The site considered here, on a phage-related protein from Pseudomonadota, presents two kinds of chemistry side by side. A loop and the neighbouring strands expose nonpolar side chains and backbone hydrogen-bonding groups, while arginines lie close by. A binder has to cover the nonpolar surface without stripping polar groups of water and leaving them unpaired.

The target sequence is: MKKLQAKFYRTQGGIEPAREFLKELDPLDRKTVGADVATVEFGWPVGMPTCRPLGNGLWEVRSRISNGRIVRVIFCIADEAMVLLHGFVKKSQKTPKTDLDLAKSRKKEMEK

The starting design is a 72-residue minibinder: SFLSKEDQQHLKDIAFFYGNAQFNTDYFKFGKELGIFSKEYADEKIEDHEDNQEEMKEDAEEIIRKAREANQ

Two binder helices form the interface. The first runs from target Asn56 past Pro53 to the loop spanning Trp44 to Met48. The second also meets this loop and offers acidic side chains to the target's arginines, including Arg52, Arg62 and Arg64. All structures and binding outcomes described here come from computation, not experiment. Each step applies changes chosen by a script to the best design so far, and every changed residue belongs to the binder.

## Step 1: Positions 10, 13 and 20

His10Met, Asp13Ile and Asn20Lys alter the first helix. His10 lies along target Pro53 to Gly55 and hydrogen-bonds to their backbone, Asp13 rests on target Pro53, and Asn20 bonds to the backbone of target Gly47. The variant ranks far lower than the start and is discarded. It cannot be placed reliably on the target. Lost backbone hydrogen bonds may contribute, but no single change can be blamed.

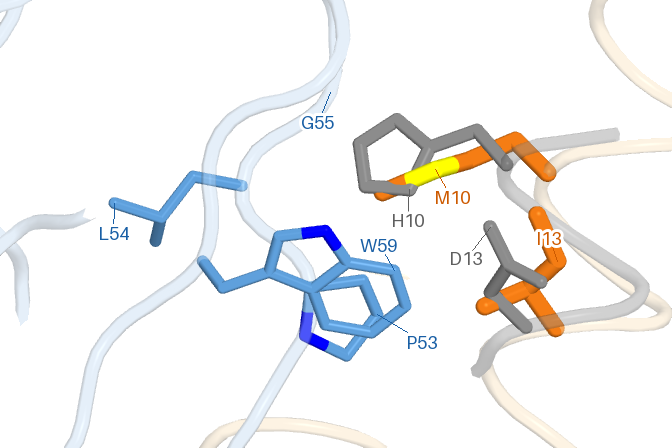
His10Met and Asp13Ile beside target Pro53, Leu54, Gly55 and Trp59, with old side chains gray, new ones orange and target residues blue. Each close-up shows one of several predicted models, with close polar atoms joined by dashes; only those that persist from model to model count as bonds in the text.

## Step 2: Positions 10, 17 and 27

His10Trp enlarges the same histidine, while Phe17Ile and Tyr27Ile remove aromatic rings. Phe17 sits among target Trp44, Pro45, Cys51, Pro53 and Trp59, and Tyr27 touches target Met48. Predicted affinity is much lower, so the start is retained. No dependable complex emerges. Tryptophan may not reproduce the histidine's hydrogen bonds, or branched isoleucine may fit poorly where a ring lay.

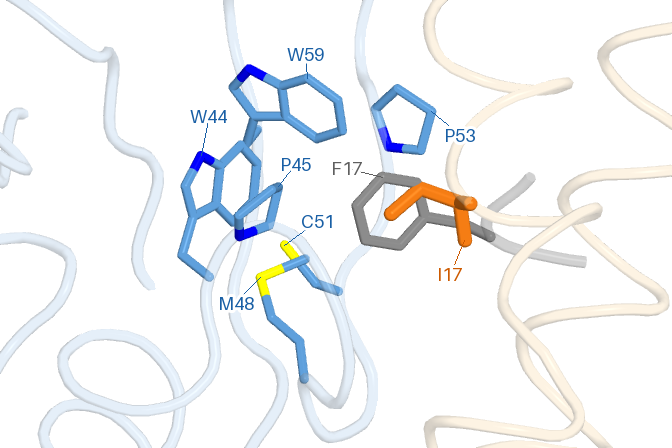
Phe17Ile among target Trp44, Pro45, Cys51, Pro53 and Trp59.

## Step 3: Positions 17, 21 and 24

Phe17Met revisits that nonpolar patch, together with Ala21Asp and Asn24Tyr. Ala21 has no steady partner, whereas Asn24 bonds to the backbone of target Gly47 and touches Met48. The combination is predicted to strengthen binding and becomes the best design so far.

Met17 keeps target Cys51, Pro53 and Trp59, Asp21 grazes target Thr50, and Tyr24 covers target Gly47 and Met48, while binder Tyr27 loses its contact. A flexible chain in the patch and a broad ring over the loop plausibly fit better, though their shares cannot be separated.

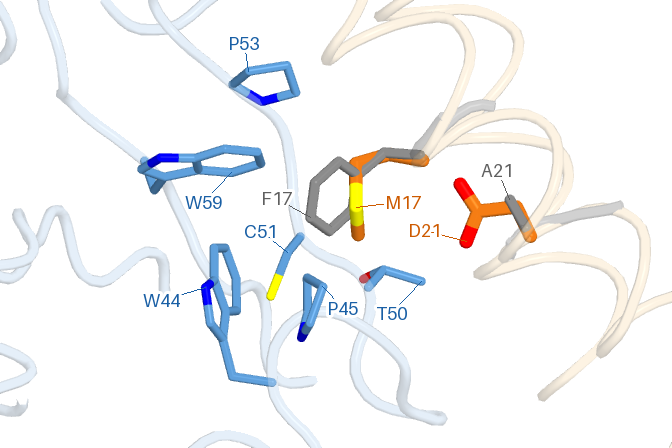
Phe17Met and Ala21Asp with target Thr50, Cys51, Pro53 and Trp59.

## Step 4: Positions 28 and 55

Phe28Trp enlarges a ring lying against target Met48, and Glu55Lys reverses a charge paired with target Arg52, Arg62, Arg72 and Lys90. The result is inferior by the score and is dropped. Trp28 only brushes Met48. Lys55 still reaches target Arg52 and Gln93 but brings positive charge near Arg62, so trading salt bridges for repulsion is a likely cost.

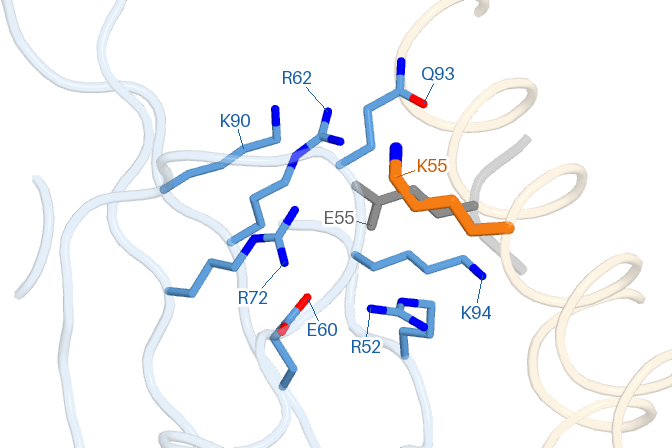
Glu55Lys among target Arg52, Arg62, Arg72, Lys90 and Gln93.

## Step 5: Positions 6, 28 and 56

Phe28Trp returns with Glu6Tyr and Met56Arg. Glu6 hydrogen-bonds to the backbone of target Asn56, and Met56 lies against target Arg52. This design is expected to be a much weaker binder and is set aside. Its position on the target is uncertain, so repulsion between the new arginine and Arg52 is only a conjecture.

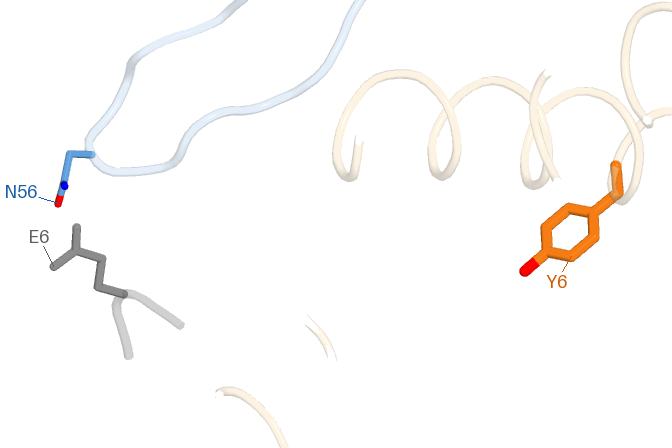
Glu6Tyr near target Asn56, with the variant laid onto the earlier design's pose.

## Step 6: Position 6

Glu6Asp alone shortens the acid that bonds to target Asn56. Predicted affinity is essentially unchanged, and Glu6 stays. Asp6 scarcely reaches Asn56, which suggests that this hydrogen bond contributes little here, as is common where water can readily substitute.

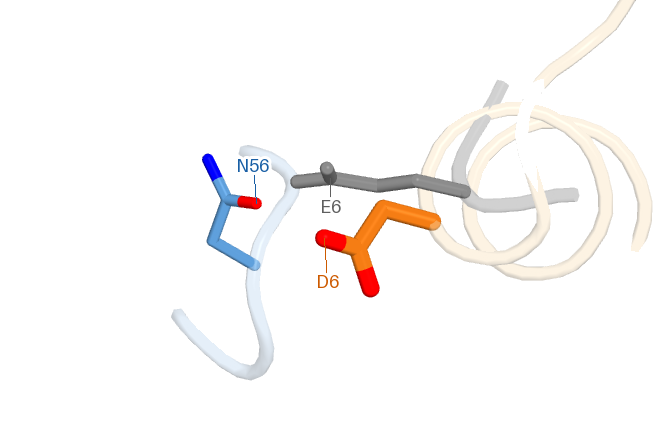
Glu6Asp beside target Asn56.

## Step 7: Positions 10, 24 and 59

His10Leu, Tyr24Phe and Asp59Gly each remove a polar group. His10 bonds to the backbone of target Pro53 and Gly55, Tyr24 covers target Gly47 and Met48, and Asp59 pairs with target Arg52. The changes are predicted to weaken binding greatly and are not kept.

Leu10 still touches Pro53 and Gly55 but cannot hydrogen-bond to them, Phe24 retains only Met48, and Gly59 has no steady partner. Binder Glu6 and His49 also lose their bonds to the target backbone. The accumulated loss of polar pairing probably matters, and glycine may also loosen the helix.

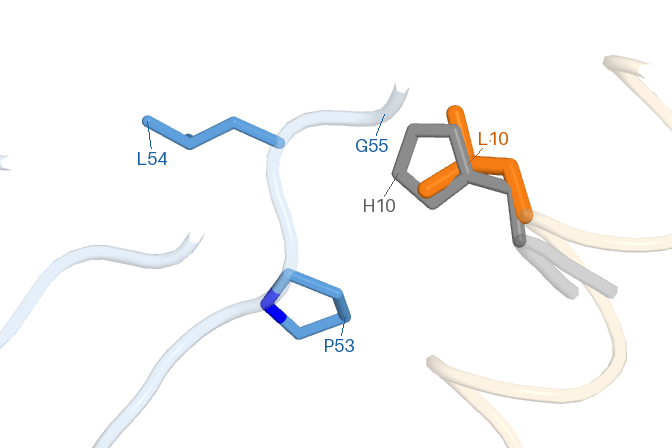
His10Leu against target Pro53, Leu54 and Gly55.

## Step 8: Position 20

Asn20Ile replaces the amide bonded to the backbone of target Gly47 with a branched hydrocarbon. The variant ranks higher and is carried forward. Ile20 settles against target Val46, although binder Ile14, Phe16 and His49 each give up an interaction. Because the change is isolated, the gain belongs to it. Covering the valine appears to be worth more than the amide's hydrogen bond.

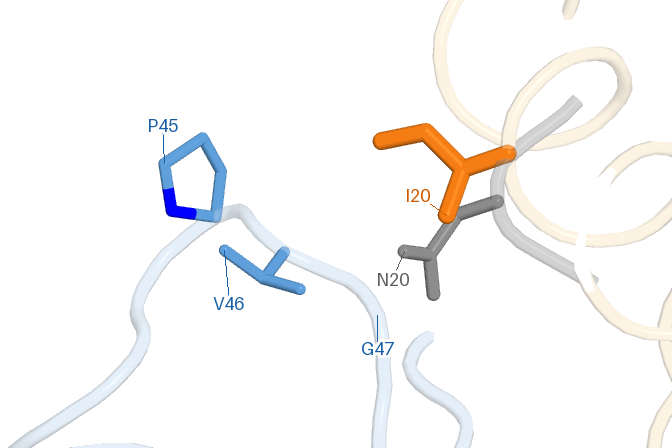
Asn20Ile beside target Pro45, Val46 and Gly47.

## Step 9: Positions 14, 47 and 59

Ile14Val trims a residue now only skimming target Pro53, while Glu47Gln and Asp59Thr neutralize the partners of target Arg64 and Arg52, respectively. Predicted affinity is far lower, and none is adopted. No trustworthy arrangement of the complex is found. Removing acids that face arginines is a plausible cause, with the loss of Asp59 shared with step 7.

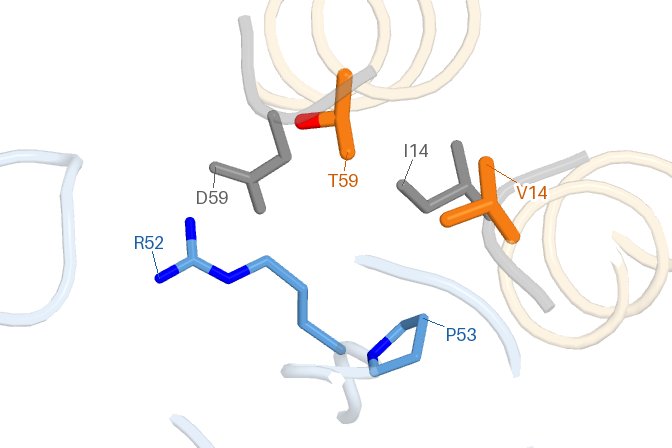
Asp59Thr and Ile14Val with target Arg52 and Pro53.

## Step 10: Positions 23 and 49

Phe23Lys changes a residue with no lasting target contact, and His49Met changes one resting on target Thr50. The design ranks about level with the best so far and does not replace it. Lys23 remains unengaged, while Met49 spreads across target Gly47, Met48 and Thr50. The wider contact either adds little here or is offset by the lysine.

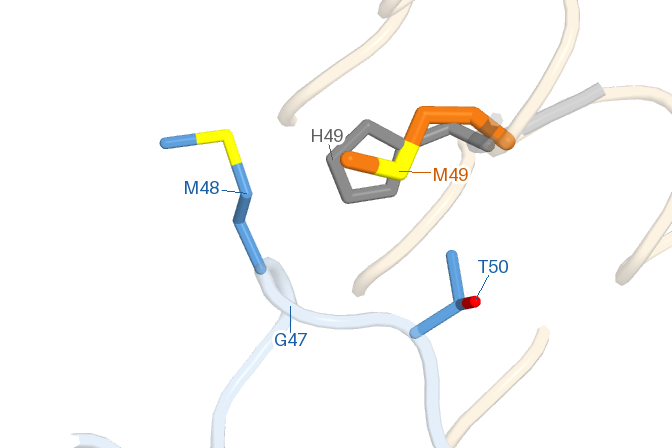
His49Met beside target Gly47, Met48 and Thr50.

## Step 11: Positions 48 and 49

His49Met, at the contact with target Thr50, is now paired with Asp48Ala, which removes a salt bridge to target Arg64. The pair is superior by the score, and both changes are kept.

Ala48 and Met49 both meet target Met48, and Met49 also touches target Gly47. Binder Ile20 gains target Pro45, while binder Tyr24 and Phe28 leave Met48. Removing the carboxylate may let the second helix offer that methionine a more nonpolar face. Comparison with step 10 points to Asp48Ala or the pairing, but the alanine is not tested alone.

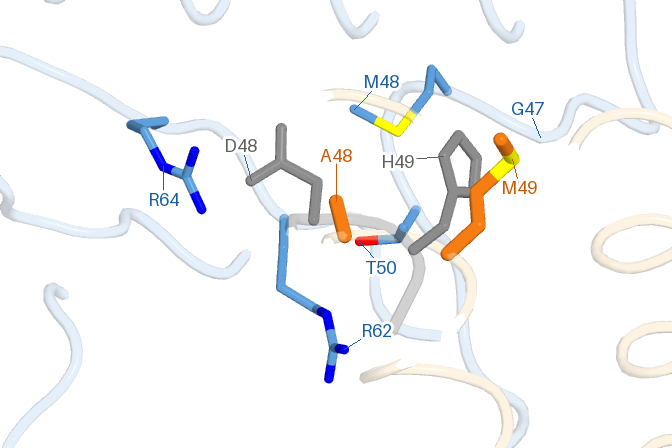
His49Met and Asp48Ala with target Gly47, Met48, Thr50, Arg62 and Arg64.

## Step 12: Position 13

Asp13Ala removes a carboxylate lying against target Pro53 and Trp59. This single change is predicted to weaken binding sharply, so Asp13 remains. Ala13 touches the same residues, and the local contacts therefore do not explain the loss. Farther along, binder Ile20 leaves target Pro45 and Val46, and Tyr24 moves from target Val46 to Met48, hinting that the aspartate helps position the helix.

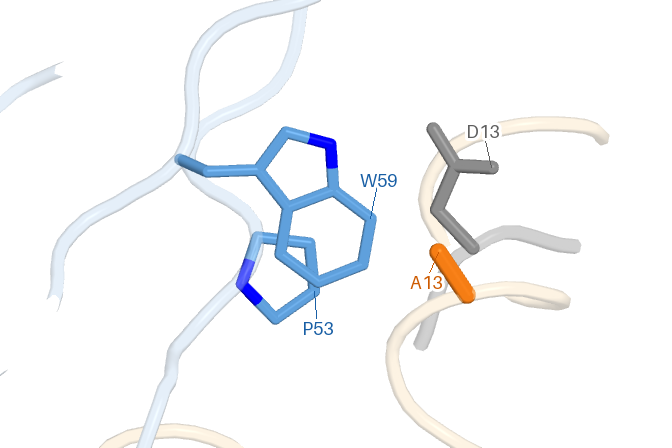
Asp13Ala against target Pro53 and Trp59.

## Step 13: Positions 6 and 49

Glu6Asp again shortens the partner of target Asn56, and Met49Phe puts a ring where methionine meets target Gly47 and Met48. The variant ranks much lower and is rejected. It has no reliable placement. Since Glu6Asp is neutral in the earlier design of step 6, suspicion falls on the phenylalanine, which may be too bulky and rigid beside the loop.

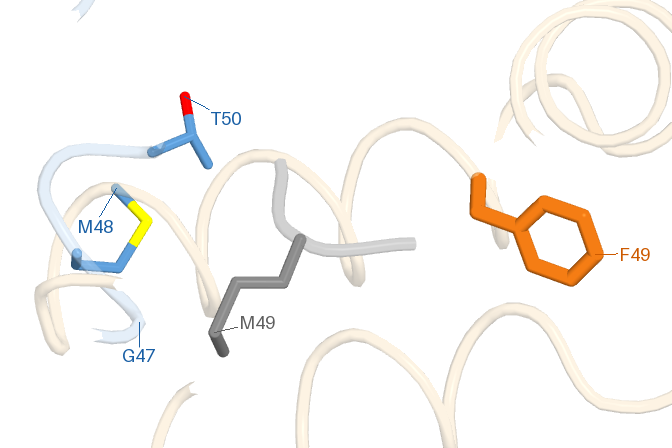
Met49Phe near target Gly47, Met48 and Thr50.

## Step 14: Positions 6, 49 and 55

Glu6Lys and Met49Leu alter those same contacts, while Glu55Ala removes the acid bridging target Arg52 and Arg62. A weaker binder is expected, and the changes are dropped. Lys6 hardly meets target Asn56, Leu49 touches target Met48 and Thr50, and Ala55 rests on Arg52 without pairing its charge. Binder Ile20 and Tyr24 also leave target Val46. As in step 4, lost salt bridges are a reasonable but unisolated explanation.

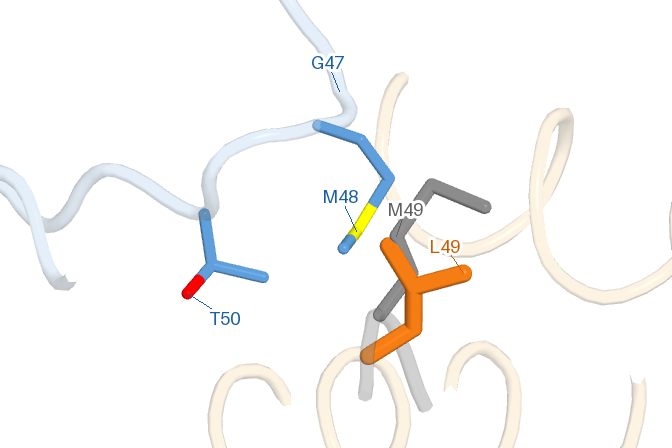
Met49Leu near target Gly47, Met48 and Thr50.

## Step 15: Positions 6 and 21

Glu6Arg reverses the charge beside target Asn56, and Asp21Ser replaces an acid that only grazes target Val46 and Gly47. The design is far inferior by the score and is not retained. Arg6 and Ser21 make marginal contact with target Asn56 and Thr50, respectively. Target Met48 returns to binder Tyr24 and Phe28 and loses Ala48. That rearrangement, or added positive charge near a basic site, may account for the decline.

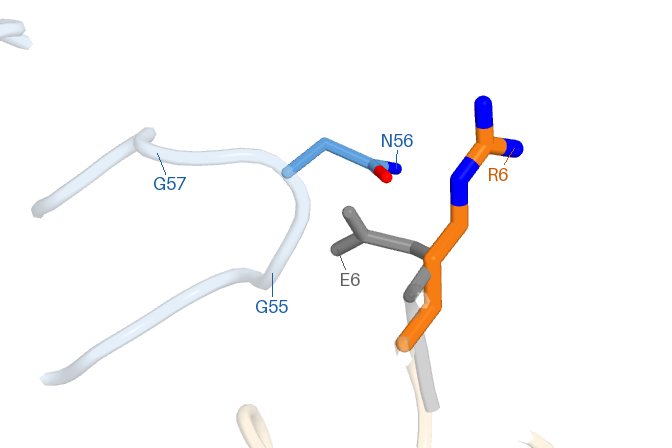
Glu6Arg beside target Gly55, Asn56 and Gly57.

## Step 16: Positions 24 and 50

Tyr24Asn restores the starting residue where the ring now covers target Val46 and Gly47, and Glu50Lys reverses a charge with no steady target partner. Predicted affinity falls steeply, and neither change is kept. Asn24 touches target Met48 instead, binder Lys45 and Ala48 lose that methionine, and Met49 loses target Gly47. The ring may help seat the loop, although the charge reversal could also be responsible.

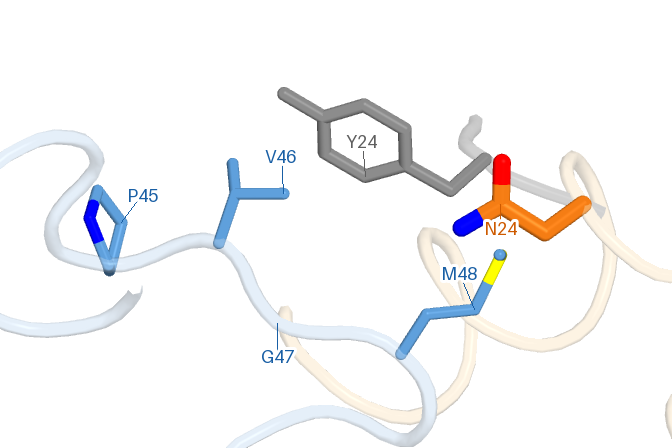
Tyr24Asn beside target Pro45, Val46, Gly47 and Met48.

## Step 17: Positions 17 and 49

Met17Phe and Met49Phe exchange flexible chains for rings. Met17 lies on target Cys51, Pro53 and Trp59, and Met49 on target Gly47 and Met48. The variant is expected to be a far weaker binder, so both methionines stay. No convincing complex is obtained. Phe17 is accommodated in the starting design, whereas Phe49 also features in step 13, making position 49 the likelier source of trouble.

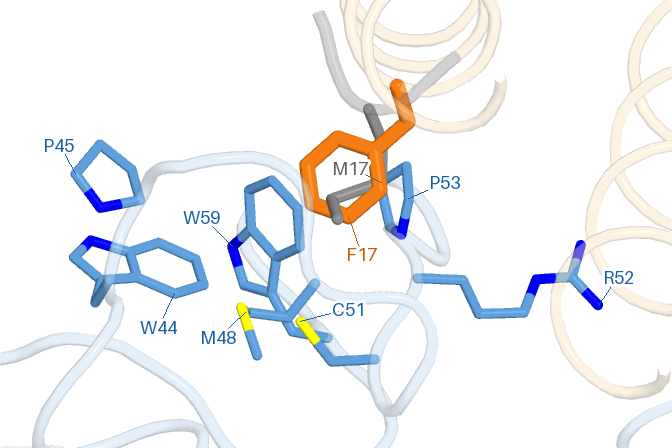
Met17Phe among target Trp44, Pro45, Cys51, Pro53 and Trp59.

## Step 18: Position 20

Ile20Val removes one carbon from the side chain covering target Pro45 and Val46. The ranking is about the same, and isoleucine is retained. Val20 keeps both contacts, although binder Met17 loses target Pro53. Either branched hydrocarbon seems sufficient for this part of the loop.

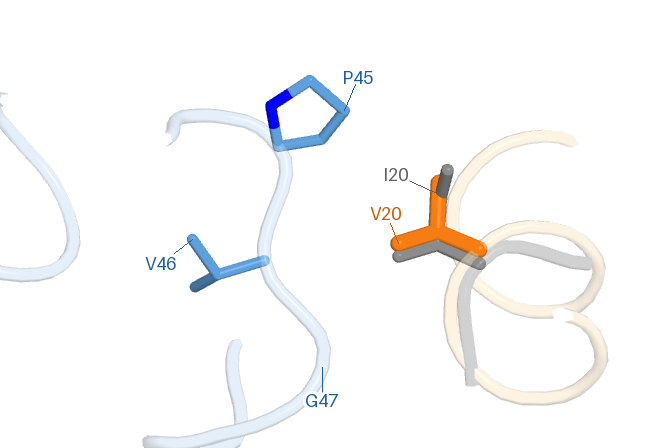
Ile20Val beside target Pro45, Val46 and Gly47.

## Step 19: Positions 6, 21 and 44

Glu6Ile removes the hydrogen bond to target Asn56. With it come Asp21His, at a light contact with target Val46 and Gly47, and Glu44Tyr, at another with target Arg64. The set is predicted to weaken binding greatly and is discarded.

The binder shifts on the target. Ile6 scarcely reaches Asn56, His21 meets target Pro49, and Tyr44 lies on Arg64 and bonds to target Asp36. New salt bridges form, but binder Ile20, Ala48 and Met49 lose loop contacts, which the added interactions apparently do not make up for.

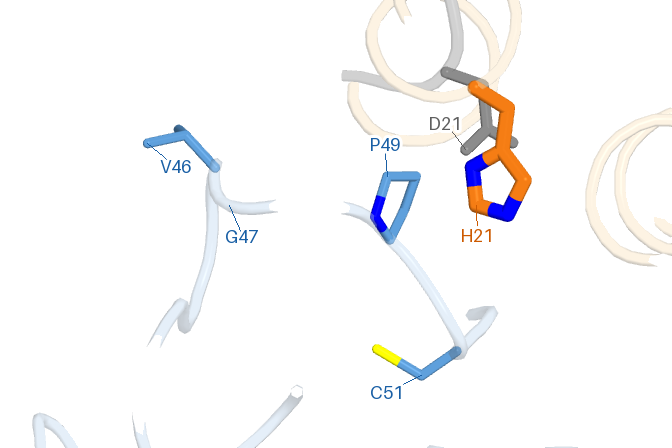
Asp21His with target Val46, Gly47, Pro49 and Cys51.

## The resulting design and the site's preferences

The best design overall comes from step 11 and ranks far higher than the start, with a confidently predicted interface. It carries Phe17Met, Asn20Ile, Ala21Asp, Asn24Tyr, Asp48Ala and His49Met.

Its sequence is: SFLSKEDQQHLKDIAFMYGIDQFYTDYFKFGKELGIFSKEYADEKIEAMEDNQEEMKEDAEEIIRKAREANQ

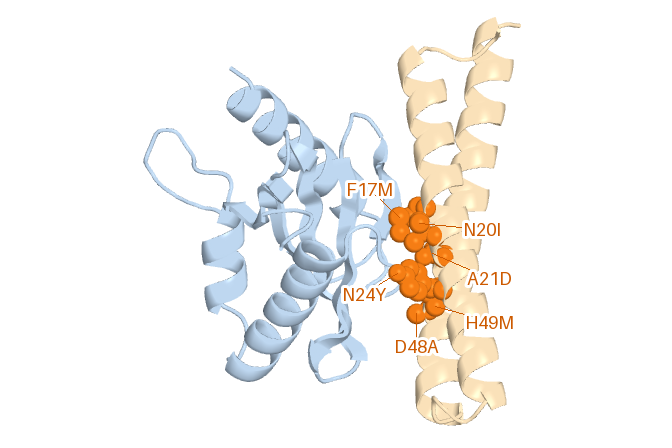
The whole final complex, with the target pale blue, the binder pale orange and side chains that differ from the start as orange spheres.

The predictions favor a fitted, largely nonpolar cover for the target's loop. Isoleucine or valine at binder position 20 meets target Pro45 and Val46, Tyr24 covers target Val46 and Gly47, and small Ala48 and flexible Met49 join binder Lys45 around target Met48. Binder Met17 extends this surface to target Cys51, Pro53 and Trp59. Among the adopted changes, only Asn20Ile is shown to help alone.

Around this core, they favor keeping binder His10 bonded to the backbone of target Pro53 and Gly55, Asp13 beside target Pro53 and Trp59, and acids at binder positions 55 and 59 facing target Arg52, with Glu55 also reaching Arg62. The evidence is direct for Asp13 and comes from combined changes for the others. Binder Asn52, which bonds to target Cys51 and Arg62, is untested.

The predictions disfavor variants with phenylalanine at binder position 49 or positive charge facing target Arg52 and Arg62. They do not, however, demand every polar contact. Glu6 can be shortened without evident cost, and designs rank higher after giving up the hydrogen bond of Asn20 and the salt bridge of Asp48, in each case gaining nonpolar contact with the loop.